Side-chain recognition between a nanobody and a Moraxella HMA domain-containing protein

The target is an HMA domain-containing protein from Moraxella, with the sequence: MSVKTLVFGIDGMTCNACVNGVTKAIMAVDGVVSCEVSLDDALATVGFDDELTNELALKQAVADAGYEVD

The starting nanobody, numbered sequentially and not by an antibody scheme, is: QVQLQESGGGLVMTGGSLRLSCAVSGRALTVAVVAWFRQAPGKEREFVSGMNWLNGRTYSADSVKDRFTISRDKTKNTVYLQMNSLKPEDTAVYYCAADNEVDEDEIDRPEDYNYWGQGTQVTVSS

This is the structural model for those sequences.
Amino acid sequence: MSVKTLVFGIDGMTCNACVNGVTKAIMAVDGVVSCEVSLDDALATVGFDDELTNELALKQAVADAGYEVD
Amino acid sequence: QVQLQESGGGLVMTGGSLRLSCAVSGRALTVAVVAWFRQAPGKEREFVSGMNWLNGRTYSADSVKDRFTISRDKTKNTVYLQMNSLKPEDTAVYYCAADNEVDEDEIDRPEDYNYWGQGTQVTVSS
Repeated sequence: MSVKTLVFGIDGMTCNACVNGVTKAIMAVDGVVSCEVSLDDALATVGFDDELTNELALKQAVADAGYEVD
Repeated sequence: QVQLQESGGGLVMTGGSLRLSCAVSGRALTVAVVAWFRQAPGKEREFVSGMNWLNGRTYSADSVKDRFTISRDKTKNTVYLQMNSLKPEDTAVYYCAADNEVDEDEIDRPEDYNYWGQGTQVTVSS
């Protein structure tokens, strides 16, 4: 298992329910091992197995959940 | 995006010391890794030292690990390279590099970094 950590911005989160929705969407991607979403910083920090997923898939999951990715 | 600006280079005698700085600006909160690379004339760019920005863990090439120290000032978004006991073979252009993604097993690969500074010249004379 080769774990990478990616940091990217997320627009449109306005409350803790939004944070929970984004977290759930990211954690549902196969290969994600950790996810921290900061409402105040508008960031996600995601640990993942790069043999199972990648930056594009992670960002797409957030976009599919209805949020803009920076 | 992320912008990097190196400073602190110059001419120094063998055995001397220099401290390089790399100011990180733009979307600095998205940075996951910062590293120093160097390139001597006619040689490929080589890894010097790097830091996982998220947890502060540091890595250095064996050739410099006893002489060079990477550090940071989080309040200034600045990374430093303290270079002690300098030798003529340390002469090179030193580059600061950063990325939004970190793999600690591959921190020494220049192709994994998307943001680069312009470089600062270090010349160590006999």

All structures and outcomes described here are computed predictions, and none has been measured by experiment.

The first variant carries V102S in the binder's CDR3 loop, and it ranks worse than its parent, the starting design. Val102 forms a backbone-to-backbone hydrogen bond with target Thr5. Serine keeps that bond, but the neighboring binder residue Asp103 loses its hydrogen bond to target Ser2. Valine favors the extended conformation needed to pair with a strand, so serine may hold this part of the loop less firmly.

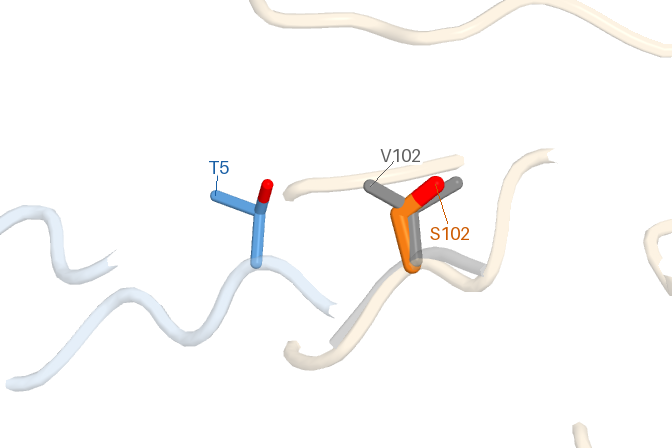
V102S beside target Thr5, with the old side chain in gray, the new one in orange and the target in blue. Dashes in these pictures mark polar contacts in a single prediction; the discussion ignores those that don't recur across predictions.

A32L, in CDR1, ranks far worse. Binder Ala32 only grazes target Thr5 and Val7, and with leucine in its place the nanobody has no reliably predicted position on the target. There are thus no new contacts to examine, but a reasonable inference is that the space against this strand admits a methyl group and is too tight for leucine.

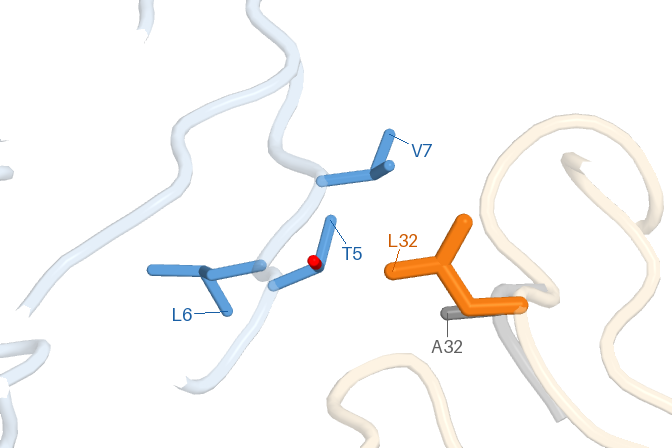
A32L with target Thr5, Leu6 and Val7.

With E101I in CDR3, predicted affinity is much higher. Binder Glu101 forms a salt bridge with target Lys4, but also lies near the like charge of target Glu55. Isoleucine gives up the salt bridge and rests against Lys4, Leu6 and Glu55. The gain probably comes from removing the repulsion while adding nonpolar contact with Leu6 and the carbon stems of the two charged residues. This variant becomes the parent.

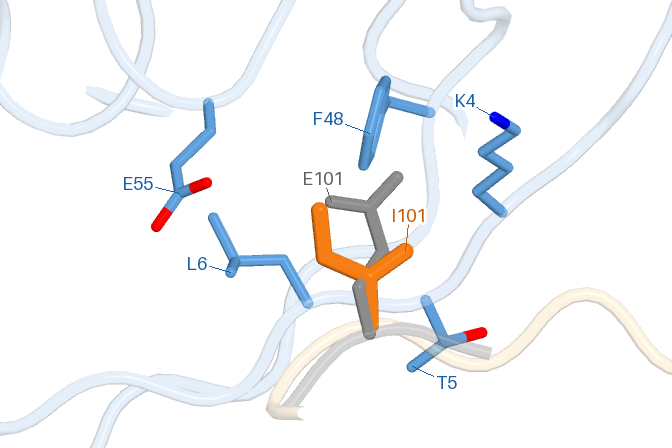
E101I among target Lys4, Thr5, Leu6, Phe48 and Glu55.

The CDR1 edit L29W is expected to hurt badly. Binder Leu29 makes glancing contact with target Val7 and Leu43, whereas tryptophan leans more fully on Leu43 alone. That closer contact does not explain the loss, although the large indole ring may be hard to accommodate without disturbing the loop.

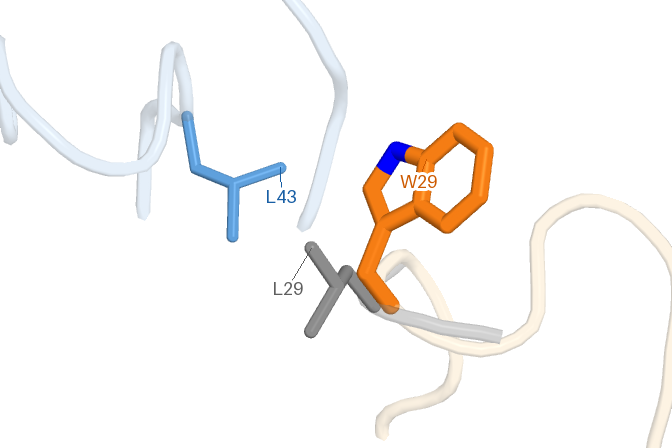
L29W next to target Leu43.

D103S, in CDR3, ranks better than the parent. Binder Asp103 lies against target Lys4 and hydrogen-bonds to target Ser2, and serine keeps only the Lys4 contact. An improvement despite a lost hydrogen bond suggests that the carboxylate carries a cost. It may be expensive to strip of water, or it may feel target Asp50, which lies close to it in the starting design. D103S joins E101I in the parent.

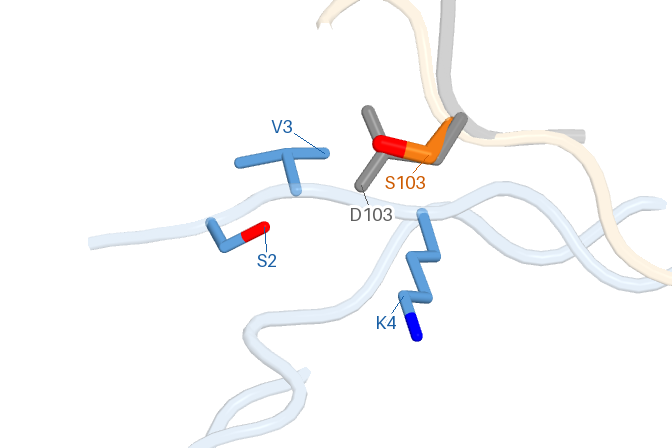
D103S with target Ser2, Val3 and Lys4.

The variant R27Y/V102I alters CDR1 and CDR3 together, and its predicted affinity is far lower. Binder Arg27 lies against target Asp70 and forms a salt bridge with it, while tyrosine finds no lasting partner. Binder Ile102 retains the backbone bond to target Thr5 and adds packing there, and binder Asn100 gains a hydrogen bond to target Glu55. The missing salt bridge is a plausible cause, but the two edits cannot be judged separately.

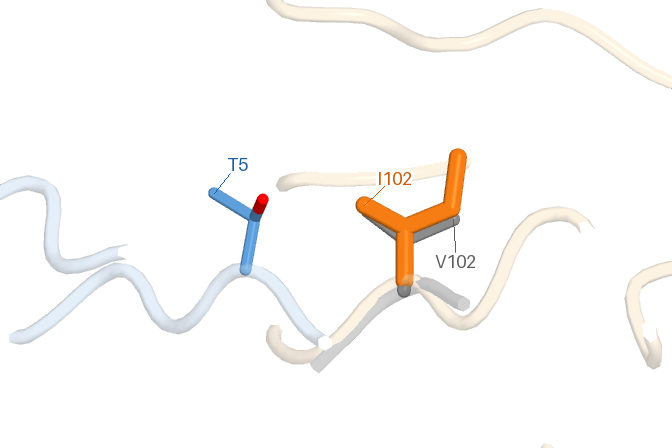
The V102I edit of R27Y/V102I, beside target Thr5.

R27H/N100K, in the same two loops, also ranks far worse. Histidine, shorter than arginine and mostly uncharged, loses the salt bridge to target Asp70 and makes no stable contact in its place. Lysine preserves the backbone hydrogen bond between binder Asn100 and target Val7, but brings extra length and a positive charge. Either edit, or both, could be responsible.

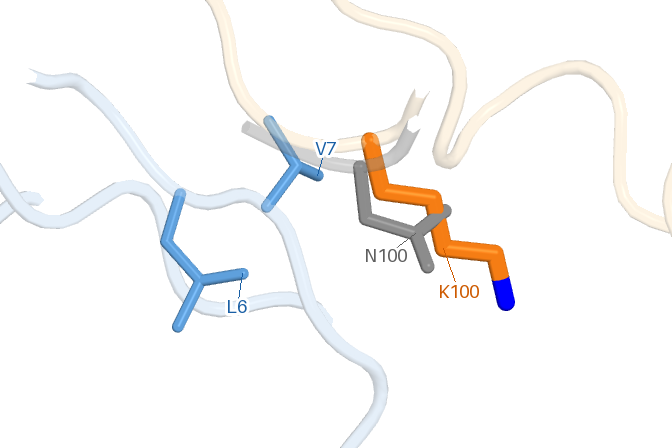
The N100K edit of R27H/N100K, with target Leu6 and Val7.

On its own, N100Q lowers predicted affinity sharply. Glutamine has the same amide group as asparagine, one methylene farther out, and the backbone bond to target Val7 persists. The contacts therefore leave the drop unexplained. One possibility is that the shorter side chain fits a confined space or helps to set the shape of CDR3.

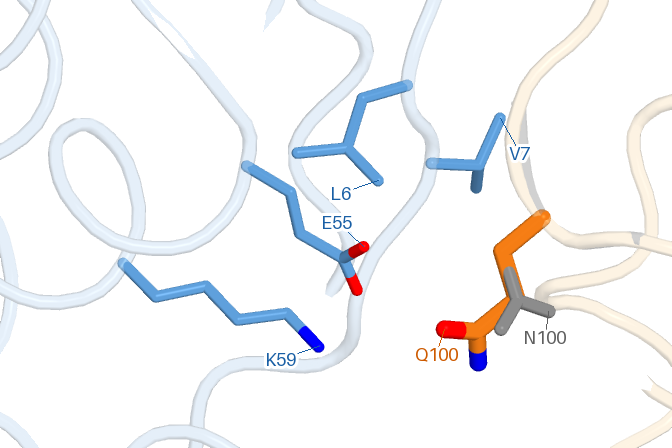
N100Q with target Leu6, Val7, Glu55 and Lys59.

L29S leaves the ranking about where it was, and the parent keeps leucine. Serine brushes target Val7 and Leu43 just as lightly as binder Leu29 does. Taken with the tryptophan variant, this suggests that position 29 contributes little through its side chain, yet has a limit on the bulk it can accept.

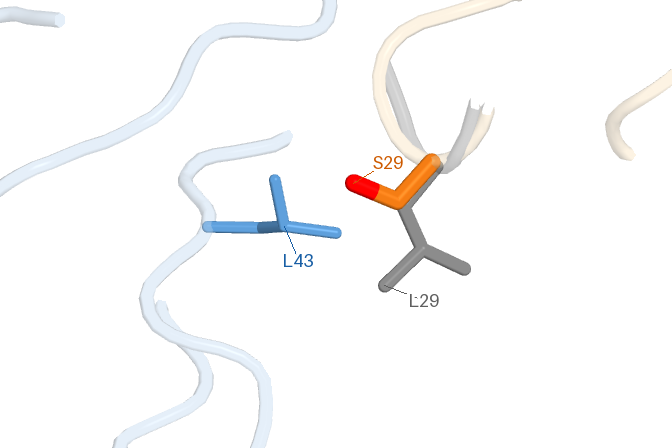
L29S next to target Leu43.

At the adjacent CDR1 position, T30V is expected to make little difference. Binder Thr30 sits against target Phe8, and valine, which has nearly the same shape, does likewise, so the hydroxyl appears dispensable. Binder Asn100 gains hydrogen bonds to target Glu55 and the backbone of target Val7, with no evident net benefit. The edit is not carried forward.

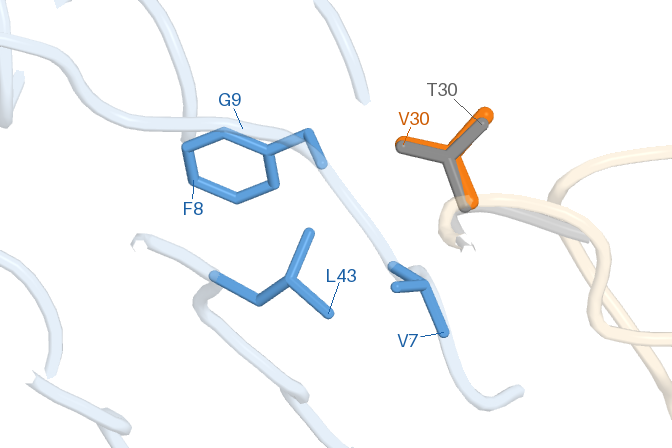
T30V among target Val7, Phe8, Gly9 and Leu43.

In CDR2, L54I ranks about level with the parent. Binder Leu54 covers target Thr5 and Val7, two side chains on the same face of a strand, and isoleucine reaches both as well. This patch seems to accept an aliphatic group of that size with either branching pattern. Leucine stays.

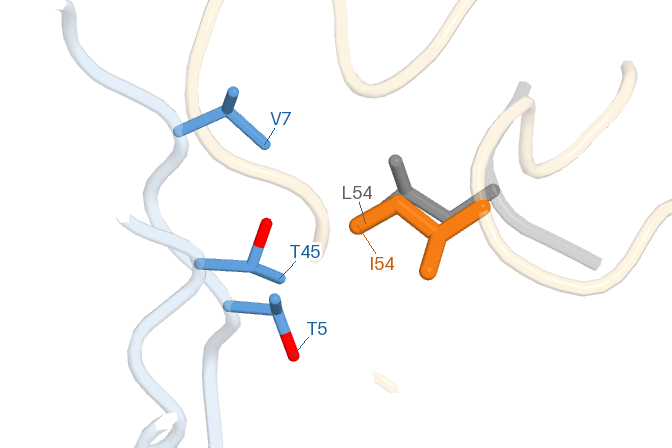
L54I with target Thr5, Val7 and Thr45.

Predicted affinity is lower with T30R. Arginine gives up the contact of binder Thr30 with target Phe8, lying instead against target Leu43 and forming a salt bridge with target Asp70. Binder Asn100 also gains a hydrogen bond to target Glu55. These additions apparently fail to repay the loss of a compact fit on the aromatic ring, perhaps because Asp70 already has a partner in binder Arg27.

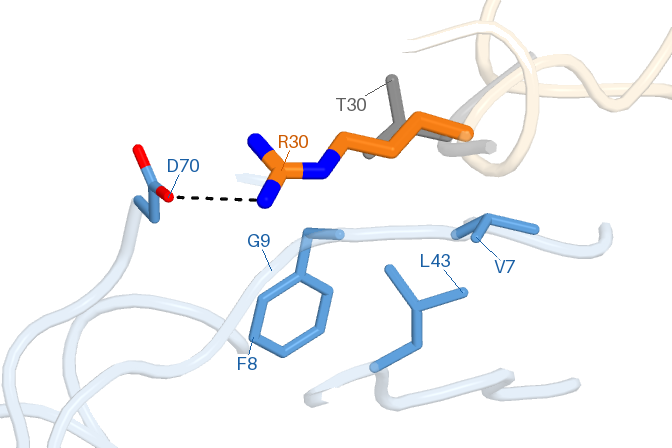
T30R among target Val7, Phe8, Gly9, Leu43 and Asp70.

W53F/D105T, which pairs a CDR2 edit with a CDR3 edit, is expected to help. Neither position touches the target consistently before or after the change, so direct contacts offer no explanation. A smaller aromatic ring or one less negative charge might let the loops settle more favorably, but neither edit can be credited alone. Both pass into the parent, alongside E101I and D103S.

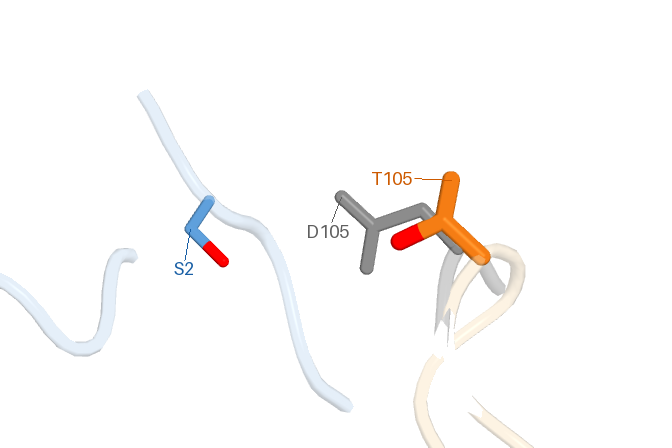
The D105T edit of W53F/D105T, with target Ser2.

N100L ranks far below this new parent. The backbone bond to target Val7 survives, and binder Thr30 even picks up a contact with the same valine. Leucine is branched at the same carbon as asparagine, but it is bulkier and nonpolar. Together with the glutamine result, this suggests that the position needs a side chain both short and polar, though the contacts do not show why.

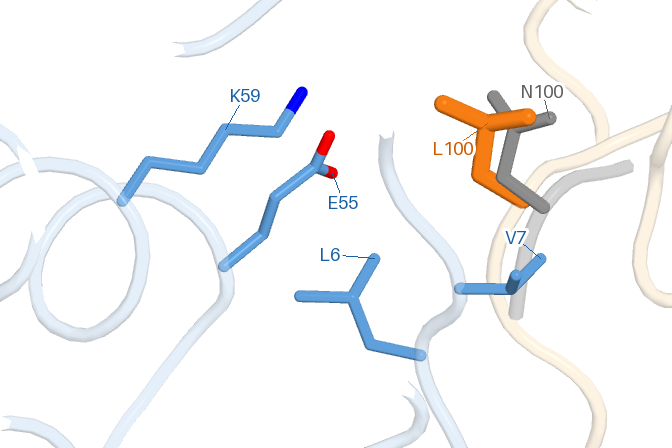
N100L with target Leu6, Val7, Glu55 and Lys59.

For the CDR3 variant V102K/S103R, predicted affinity is much lower. In the parent, binder Val102 pairs with the backbone of target Thr5 and binder Ser103 rests on target Lys4. After the edits, no bound arrangement can be modelled with confidence. Two long, positive side chains might crowd the paired strands or be repelled by Lys4, and the share of each is unknown.

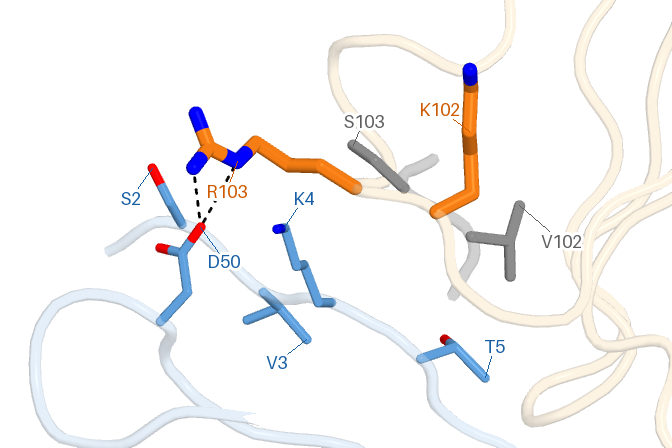
V102K/S103R with target Ser2, Val3, Lys4, Thr5 and Asp50.

N100Y is expected to hurt greatly. Tyrosine, like the asparagine it replaces, keeps the main-chain hydrogen bond to target Val7, so that bond cannot be what separates them. A longer amide, an aliphatic group and an aromatic ring have now each fared much worse at binder position 100. All are larger than asparagine, which makes limited room a plausible common cause.

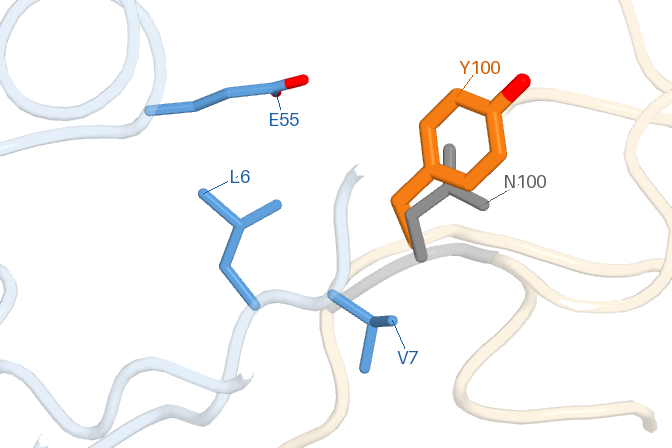
N100Y with target Leu6, Val7 and Glu55.

The single edit V102R ranks far worse. Where valine supports backbone pairing with target Thr5, arginine leaves the placement of the whole nanobody uncertain. A long, charged residue at binder position 102 is thus enough to upset the prediction with no change at 103. Since serine also ranks below valine, a compact side chain that favors strand geometry seems to suit this position.

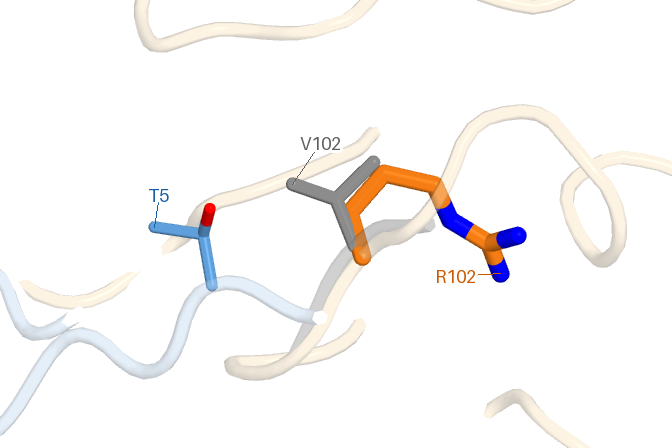
V102R beside target Thr5.

S103Y brings a large fall in predicted affinity. Tyrosine keeps the contact that binder Ser103 makes with target Lys4 and adds a hydrogen bond to it, while binder Arg109 no longer sits near that lysine's like charge. These changes look favorable and do not account for the result. Serine outranks both aspartate and tyrosine here, which suggests a preference for a small, neutral residue.

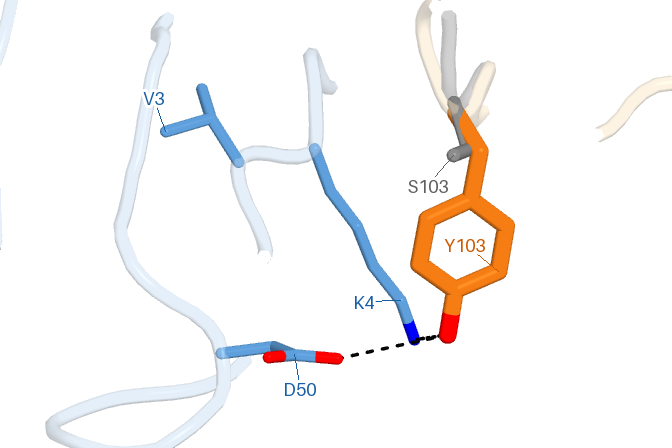
S103Y with target Val3, Lys4 and Asp50.

The CDR2 variant L54H ranks worse than the parent. Binder Leu54 spans target Thr5 and Val7, but histidine touches only Thr5. Isoleucine holds both contacts at no apparent cost, so the likely weakness of the flat, more polar ring is that it gives up nonpolar contact with Val7.

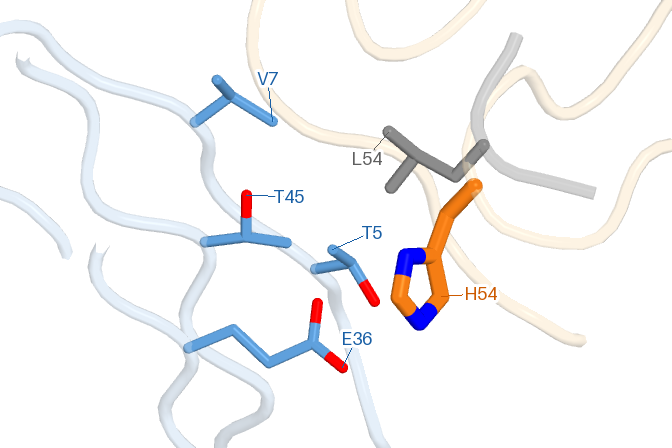
L54H with target Thr5, Val7, Glu36 and Thr45.

The best design overall is W53F/E101I/D103S/D105T, which ranks far better than the starting nanobody and has a confidently predicted interface. Its sequence is: QVQLQESGGGLVMTGGSLRLSCAVSGRALTVAVVAWFRQAPGKEREFVSGMNFLNGRTYSADSVKDRFTISRDKTKNTVYLQMNSLKPEDTAVYYCAADNIVSETEIDRPEDYNYWGQGTQVTVSS

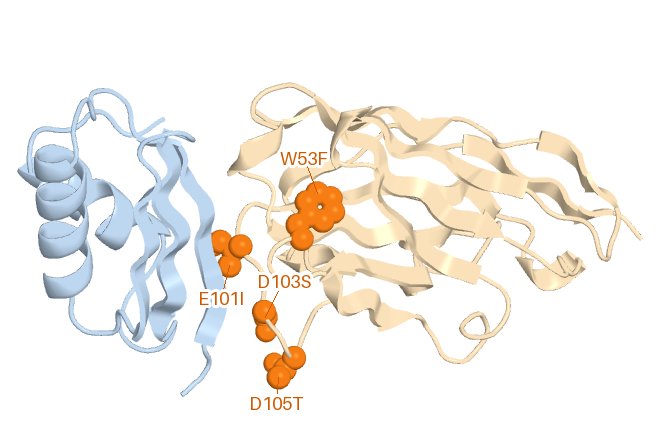
The whole final complex, with the target in pale blue, the binder in pale orange and the side chains changed by W53F/E101I/D103S/D105T as orange spheres.

The predictions favor a binder whose CDR3 runs along the target strand from Lys4 to Val7, with backbone hydrogen bonds from binder Asn100 to target Val7 and from binder Val102 to target Thr5. Side chains matter even where the contact is through the backbone: asparagine is preferred at 100 over every larger residue tried, and valine at 102 over serine or arginine. Between them, position 101 gives the largest predicted gain, with nonpolar isoleucine lying across target Lys4, Leu6 and Glu55 in place of an acid. Position 103 does best with small, neutral serine.

Around this core, the favored binder has an aliphatic residue at 54 to cover target Thr5 and Val7, a compact threonine or valine at 30 against target Phe8, and a small alanine at 32. Binder Arg27 and its salt bridge to target Asp70 appear worth keeping, although that residue is only ever changed alongside another. Binder Phe53 and Thr105 are favored as a pair, without steady contact with the target.

The predictions disfavor added bulk at binder positions 29, 32, 100 and 103, long positive side chains at 30 and 102, and histidine at 54. An extra hydrogen bond or salt bridge is by itself a poor guide on this surface, where higher predicted affinity tends to go with modestly sized, uncharged side chains along the paired strand.